# Reading an antibody interface on a bacterial GIY-YIG protein

The target, a bacterial GIY-YIG domain-containing protein: MVWSLYILRCGDGTLYTGVATDVARRLGEHQAQGPKAAKYVRGRAPLELVHTREVGTRSEALKEEWRIKRLSRAQKEALLLV

The starting antibody Fv: VH: EVQLQQSGGELAKPGASVKMSCKSSGYLSLLVTIHWAKQAAGAGLEWIGYINPLVGQPAYNAAFKGKATLAADKSSSTAYMAAAALTSEDSAVYYCARNKNLLLVYWGQGTTLTVSS VL: DVLMTQAPLTLPVSLGDQASISCRSSQALNIGGGNNYLEWYLQKPGQSPALLIYKASNRFSGVPDRFSGSGSGTDFTLKISRVEAEDLGVYYCFQHLYFPKTFGGGTKLEIK

Folding the sequences together gives this model.
Amino acid sequence: MVWSLYILRCGDGTLYTGVATDVARRLGEHQAQGPKAAKYVRGRAPLELVHTREVGTRSEALKEEWRIKRLSRAQKEALLLV
Amino acid sequence: EVQLQQSGGELAKPGASVKMSCKSSGYLSLLVTIHWAKQAAGAGLEWIGYINPLVGQPAYNAAFKGKATLAADKSSSTAYMAAAALTSEDSAVYYCARNKNLLLVYWGQGTTLTVSS
Amino acid sequence: DVLMTQAPLTLPVSLGDQASISCRSSQALNIGGGNNYLEWYLQKPGQSPALLIYKASNRFSGVPDRFSGSGSGTDFTLKISRVEAEDLGVYYCFQHLYFPKTFGGGTKLEIK
């Protein structure tokens, strides 16, 4: 299974970073705003997908997630593909 | 080169439905969010909402919830906007646009909808 | 919703004049201590909107240096130092930091 990294822009303008094997399914869970949504994104819908890429193994994806979460806002914005 | 090609103009009677398209081509066309805007004659731009073809879930400006329906077909990189129960107030040029670096840089040519009175 | 208020609604000018257009937002458009997520678009007659200024003060590629944007927080200004015929059209400010994304009402730049 290939793990992907993704970045969402929340309705309040903040950025959220996550990893998943299926970004479409995971975003659907966040958008539903129920128990499966990450705590950070609850109350911050709607969520706009602004970055996604394949990473690799679960371990590699978790390392990349940790690295991205430590970046400044400006550094995260430099990653956005669109 | 990134381009957005919109479907041709539409003439409709009150109460009818319409579905217009916006085909995205070029770099990252499947990964980007497609936004929609309305411009009635002599009026300003109104942001309708967006859809990401990868996810297929739209988000709407509350003013257009229930009037506009956004859909996407990721296999063809095409976004759609439909509207039902048309009135003369729906007469407008409708634009699609897509992001570059969070900026709406790429705009379609517009689709003119005319609803007869 | 973030209300975007432009003034004036119509700005008659002679070619070569300086022009100034204001945009005020009902909420501050900066986050994280720096960037203002405010754009200016120009829509020339019969055309789609085109990006002119991004993040309040940065000219988009190909935009002449007679255009300048300034302001922060809730108050923003677009200036044209010497208006040319190609500058005529409707100018919109736009915020995309908060959902829903919102345009200002527009300012029509036209010849006296």

Antibody residues carry H: for the heavy chain or L: for the light chain, and are numbered sequentially along each chain. Target residues have no prefix.

The site spans strands (R9, G13, T14 and E48 to T52), loop residues (D12 and P46), a helix bearing L27 and Q31, and the C-terminal stretch from R73 to V82. At the start, the heavy chain rests on L27, Q31, P46, E48, V50, L80 and V82. The light chain meets R9, D12 to T14, R73 and E77, and also reaches P46 and E48.

All structures and binding effects here are predicted by computation, not measured in a laboratory. Each mutant is built on the baseline, the best design up to that point, and is compared with it.

## Around T14 and E48

The first mutant, L:I31M in CDR-L1, is a better predicted binder. Isoleucine lies against T14 and R73, whereas methionine lies against G13 and T14. Isoleucine branches right next to the backbone, and a side chain without that branch may settle more easily on this strand. L:I31M enters the baseline.

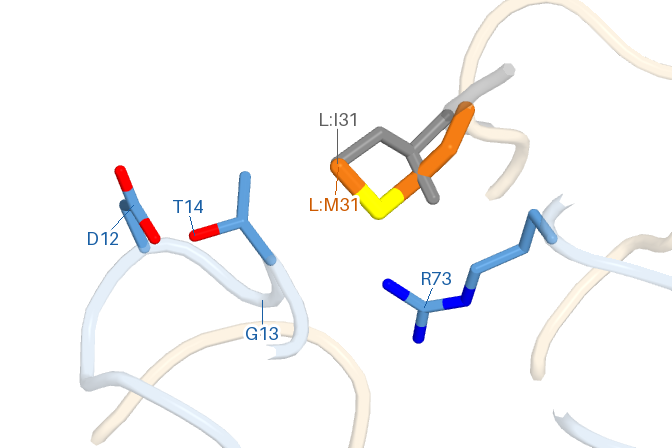
L:I31M beside target D12, G13, T14 and R73, with the old side chain in gray, the new one in orange and target residues in blue. The close-ups each come from a single predicted structure, whose polar contacts are dashed; the description keeps to bonds found in a majority of the models.

With H:H35R and H:N99D together, predicted binding is reduced. In CDR-H1, a histidine that only grazes E48 becomes an arginine that forms a salt bridge with it. In CDR-H3, however, an asparagine hydrogen-bonded to E48 becomes an aspartate, putting one negative charge near another. The pose shifts: H:N101 gains a backbone hydrogen bond with L80, and H:A59 leaves P46. Repulsion may outweigh the new bridge, though the pair cannot be separated. Neither substitution is kept.

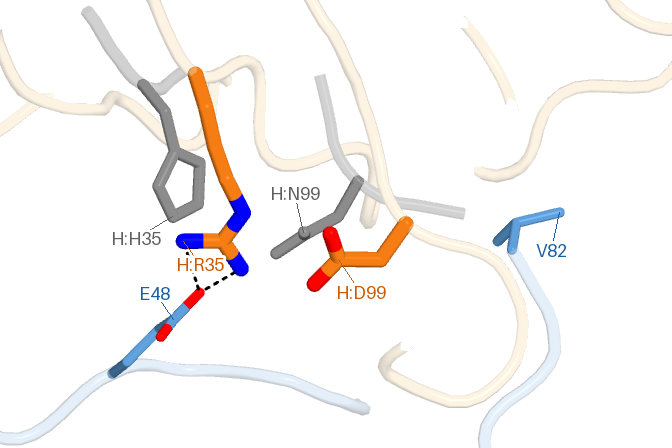
H:H35R and H:N99D with target E48 and V82.

## The target's C-terminus and the L27 helix

H:N101K, in CDR-H3, gives a far better predicted binder. Asparagine sits against L80 in the baseline, while lysine reaches L81 and V82. Its longer hydrocarbon stem plausibly suits these nonpolar residues better than a short amide does. CDR-H1 also engages, with H:L30 meeting V23 and A24 and H:L31 meeting L49, so part of the gain may arise away from the substitution. The lysine is carried forward.

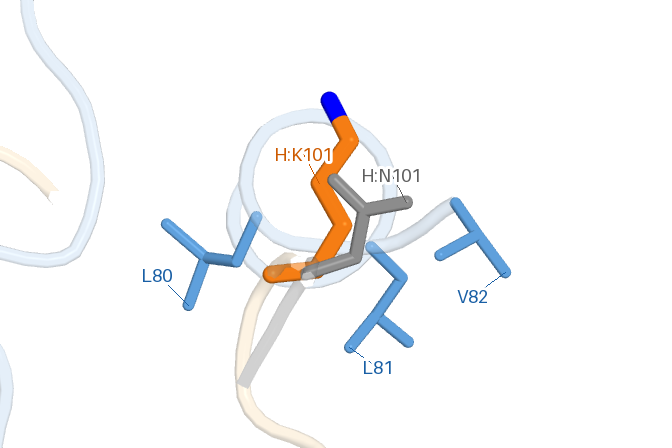
H:N101K with target L80, L81 and V82, the old binder overlaid on the new pose.

The CDR-H1 substitution H:L30W is expected to hurt. Leucine nestles against V23 and A24, but tryptophan finds no lasting contact. The pose moves, and neighbouring H:L31 loses L49, V50 and H51. New hydrogen bonds from H:H35 and H:N99 to E48, and a contact between H:K101 and L80, do not make up the difference. The indole is probably too bulky for this spot, and leucine stays.

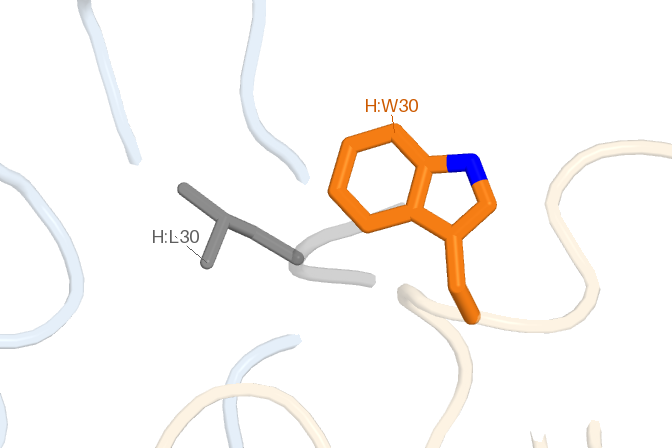
H:L30W, with the old binder overlaid on the new pose and no target residue near enough to draw.

Predicted binding is improved when H:V55I is combined with L:N58T. In CDR-H2, valine only brushes L27, and isoleucine, one carbon larger, packs against it. Position L:58, in CDR-L2, has no consistent target contact with either side chain. Elsewhere, L:N35 gains L81 and H:L30 loses A24. Closer hydrophobic packing on L27 is a natural explanation, but neither substitution is tested alone. Both join the baseline.

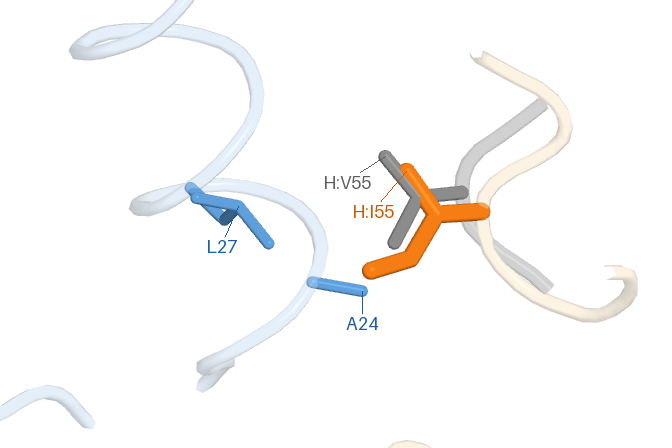
H:V55I beside target A24 and L27.

## The strands and their charged residues

The double mutant H:L102V with L:M31Y leaves predicted binding essentially unchanged. In CDR-H3, valine keeps leucine's contacts with V50 and L81 and adds L80. Tyrosine covers G13, T14 and R73, just as methionine does in the current baseline. Both positions seem to tolerate a change of size, although opposing effects could cancel. The baseline stays as it is.

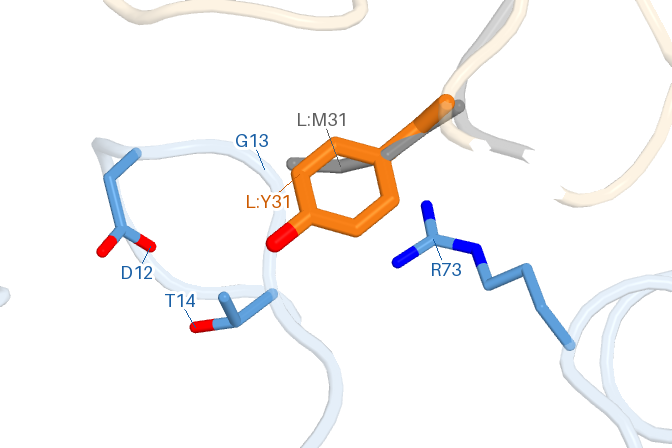
L:M31Y with target D12, G13, T14 and R73.

H:T33K, in CDR-H1, is likewise about neutral for predicted binding. Threonine has no regular partner on the target. Lysine lies along E48, forms a salt bridge with it and hydrogen-bonds to the L49 backbone. H:K101 also gains L81, and L:N35 gains a backbone hydrogen bond to E77. Against this, H:A59 loses P46, and both H:L102 and L:N35 lose L81. The lost packing, along with the cost of stripping water from charged groups, may offset the new bonds. Threonine is retained.

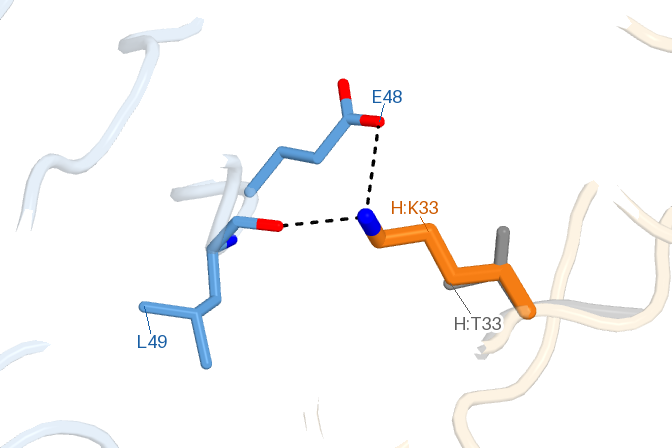
H:T33K with target E48 and L49.

L:K101W, in CDR-L3, makes a far poorer predicted binder. This light-chain lysine forms a salt bridge with E48, despite lying near the like charge of R9. With tryptophan, no reliable pose emerges, so its contacts cannot be described. Removing the charge partner of E48, crowding the space with a large ring, or both could be responsible. The lysine remains.

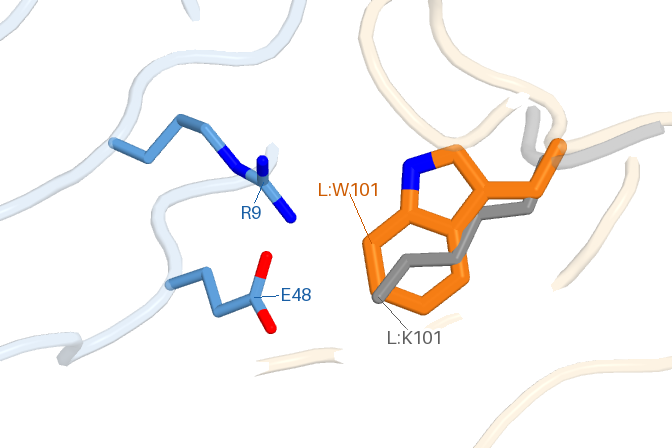
L:K101W with target R9 and E48, the mutant overlaid on the baseline's pose.

Back in CDR-H1, H:L31Y reduces predicted binding. Leucine runs along L49, V50, H51 and T52. Tyrosine touches the same residues and adds a hydrogen bond to the T52 backbone, while H:L30 picks up A24 and L49. These contacts do not explain the decline. Perhaps leucine's shape simply fits the strand better, and it is kept.

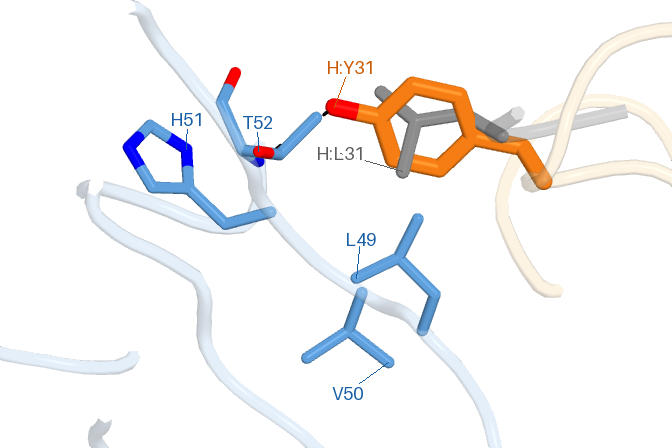
H:L31Y along target L49, V50, H51 and T52.

## The light-chain loops

L:M31S is expected neither to help nor to hurt appreciably. Methionine covers G13, T14 and R73, whereas the small serine just skims R73. That packing therefore seems dispensable. The earlier gain at this position may owe more to removing isoleucine than to anything special about methionine, which nevertheless stays in the baseline.

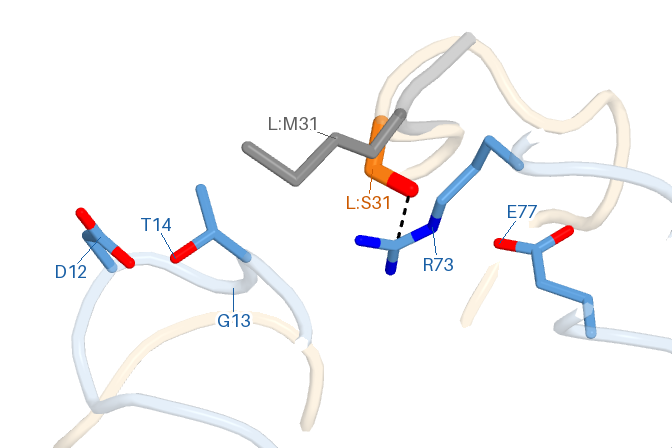
L:M31S with target D12, G13, T14, R73 and E77.

Pairing L:G33M with L:H96Y yields a poorer predicted binder. In CDR-L1, glycine lightly touches R73, A74 and E77, and methionine holds none of them. In CDR-L3, histidine hydrogen-bonds to R9 through both backbone and side chain, while tyrosine keeps only the backbone bond. L:N35 gains a backbone bond to E77, and H:L31 loses T52. The weakened hold on R9 is a plausible cause, but the glycine substitution may contribute. Both are dropped.

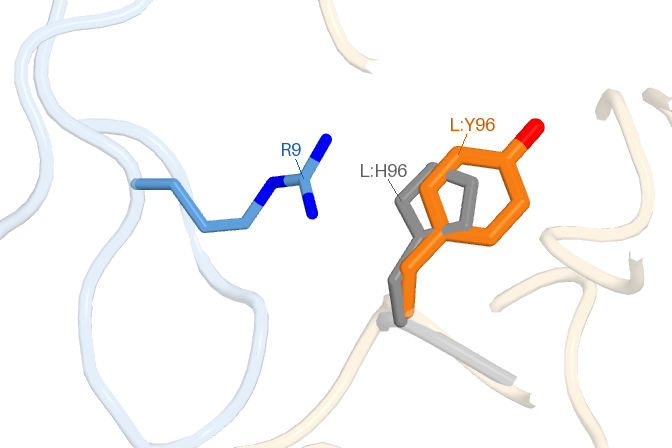
L:H96Y beside target R9.

L:F99V, also in CDR-L3, is expected to hurt. Both side chains contact G11 and P46, and the backbone-to-backbone hydrogen bond with G11 survives. H:K101 even gains a bond to the L81 backbone. The contacts alone give no reason for the loss, but a flat aromatic ring can cover glycine and proline more fully than valine can. Phenylalanine is retained.

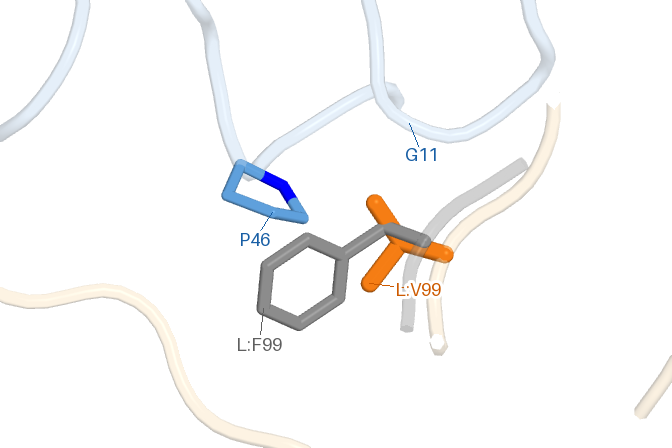
L:F99V with target G11 and P46.

## The CDR3 loops and their CDR1 neighbours

With H:K101L, predicted binding is about the same. Lysine lies against V82 and hydrogen-bonds to its backbone, while leucine makes only glancing contact with L80 and V82. H:L31 also loses T52, H:L102 loses L81, and L:N35 loses its hydrogen bond to E77. The contacts do not account for this tolerance. It suggests that the large gain over asparagine does not depend on a positive charge. The baseline keeps lysine.

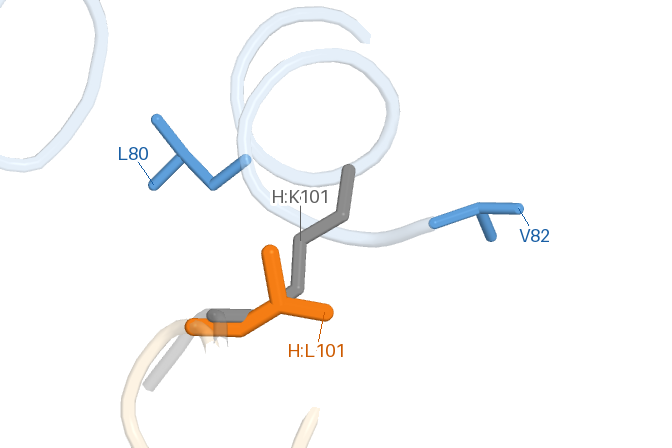
H:K101L with target L80 and V82.

Combining L:G33V with L:Y98R makes no clear difference to predicted binding. Valine gives up glycine's faint contacts with R73, A74 and E77. In CDR-L3, tyrosine's packing on D12 is replaced by a hydrogen bond from arginine to the D12 backbone, with no salt bridge. L:N35 trades its hydrogen bond to E77 for a backbone one, and L:M31 loses G13. Glycine thus appears replaceable at L:33, at least in this pairing. Neither substitution is adopted.

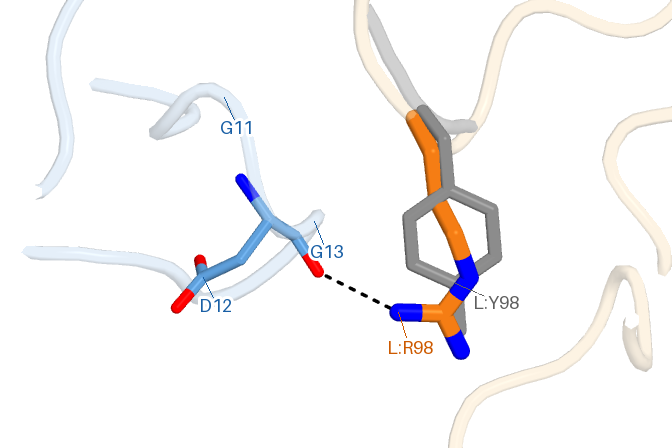
L:Y98R with target G11, D12 and G13.

Predicted binding is reduced by H:L31I together with L:L97N. Isoleucine keeps L49 and H51 but loses V50 and T52, a reminder that isomers need not pack alike. In CDR-L3, leucine rests on G13, which the polar asparagine scarcely reaches. L:M31 also loses T14, and L:Y37 loses a hydrogen bond to R73. Thinner packing at either position could explain the result, and both leucines stay.

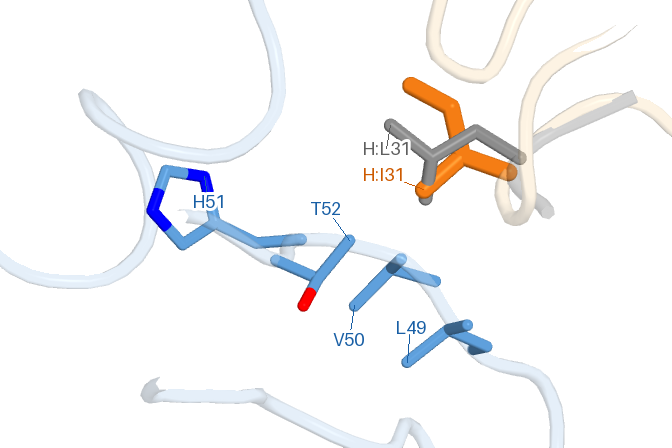
H:L31I along target L49, V50, H51 and T52.

## The whole interface

The best design carries H:V55I, H:N101K, L:I31M and L:N58T. It is a far better predicted binder than the starting antibody, and its interface is modelled with confidence.

Its sequence is: VH: EVQLQQSGGELAKPGASVKMSCKSSGYLSLLVTIHWAKQAAGAGLEWIGYINPLIGQPAYNAAFKGKATLAADKSSSTAYMAAAALTSEDSAVYYCARNKKLLLVYWGQGTTLTVSS VL: DVLMTQAPLTLPVSLGDQASISCRSSQALNMGGGNNYLEWYLQKPGQSPALLIYKASTRFSGVPDRFSGSGSGTDFTLKISRVEAEDLGVYYCFQHLYFPKTFGGGTKLEIK

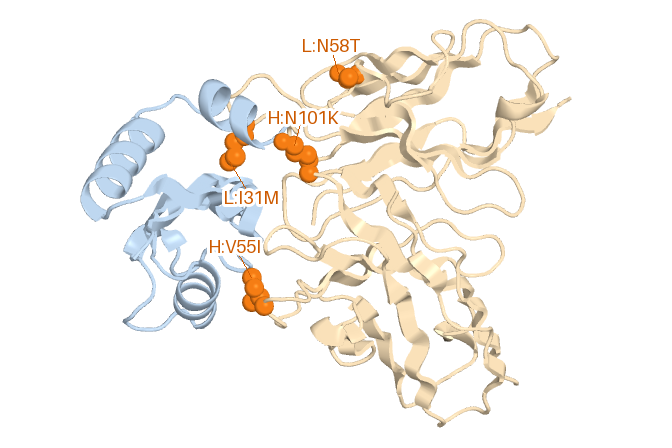
The final complex, with the target in pale blue, the binder in pale orange and side chains that differ from the start as orange spheres.

## What the target wants

On the heavy chain, the predictions favor moderately sized aliphatic side chains: H:L30 on V23, H:L31 along L49 to T52, and H:L102 on V50 and L81, where valine appears acceptable. Isoleucine at H:55 suits L27, though its predicted benefit is seen only alongside L:N58T. At H:101, by the target's C-terminus, lysine is strongly preferred to asparagine, and leucine does about as well as lysine.

On the light chain, they favor keeping CDR-L3 largely intact, with the L:K101 salt bridge to E48 and the L:F99 ring on G11 and P46. Paired substitutions give weaker support for L:H96 hydrogen-bonding to R9 and L:L97 covering G13. L:N35 and L:Y37 supply hydrogen bonds to E77 but are not themselves varied. L:31 is permissive, with methionine preferred to isoleucine and serine comparable to methionine.

The predictions argue against large aromatics at H:30, H:31 and L:101, against shrinking L:F99 to valine, and probably against an acidic side chain near E48. An extra salt bridge or hydrogen bond does not by itself improve predicted binding here, so weigh each against the packing it may disturb.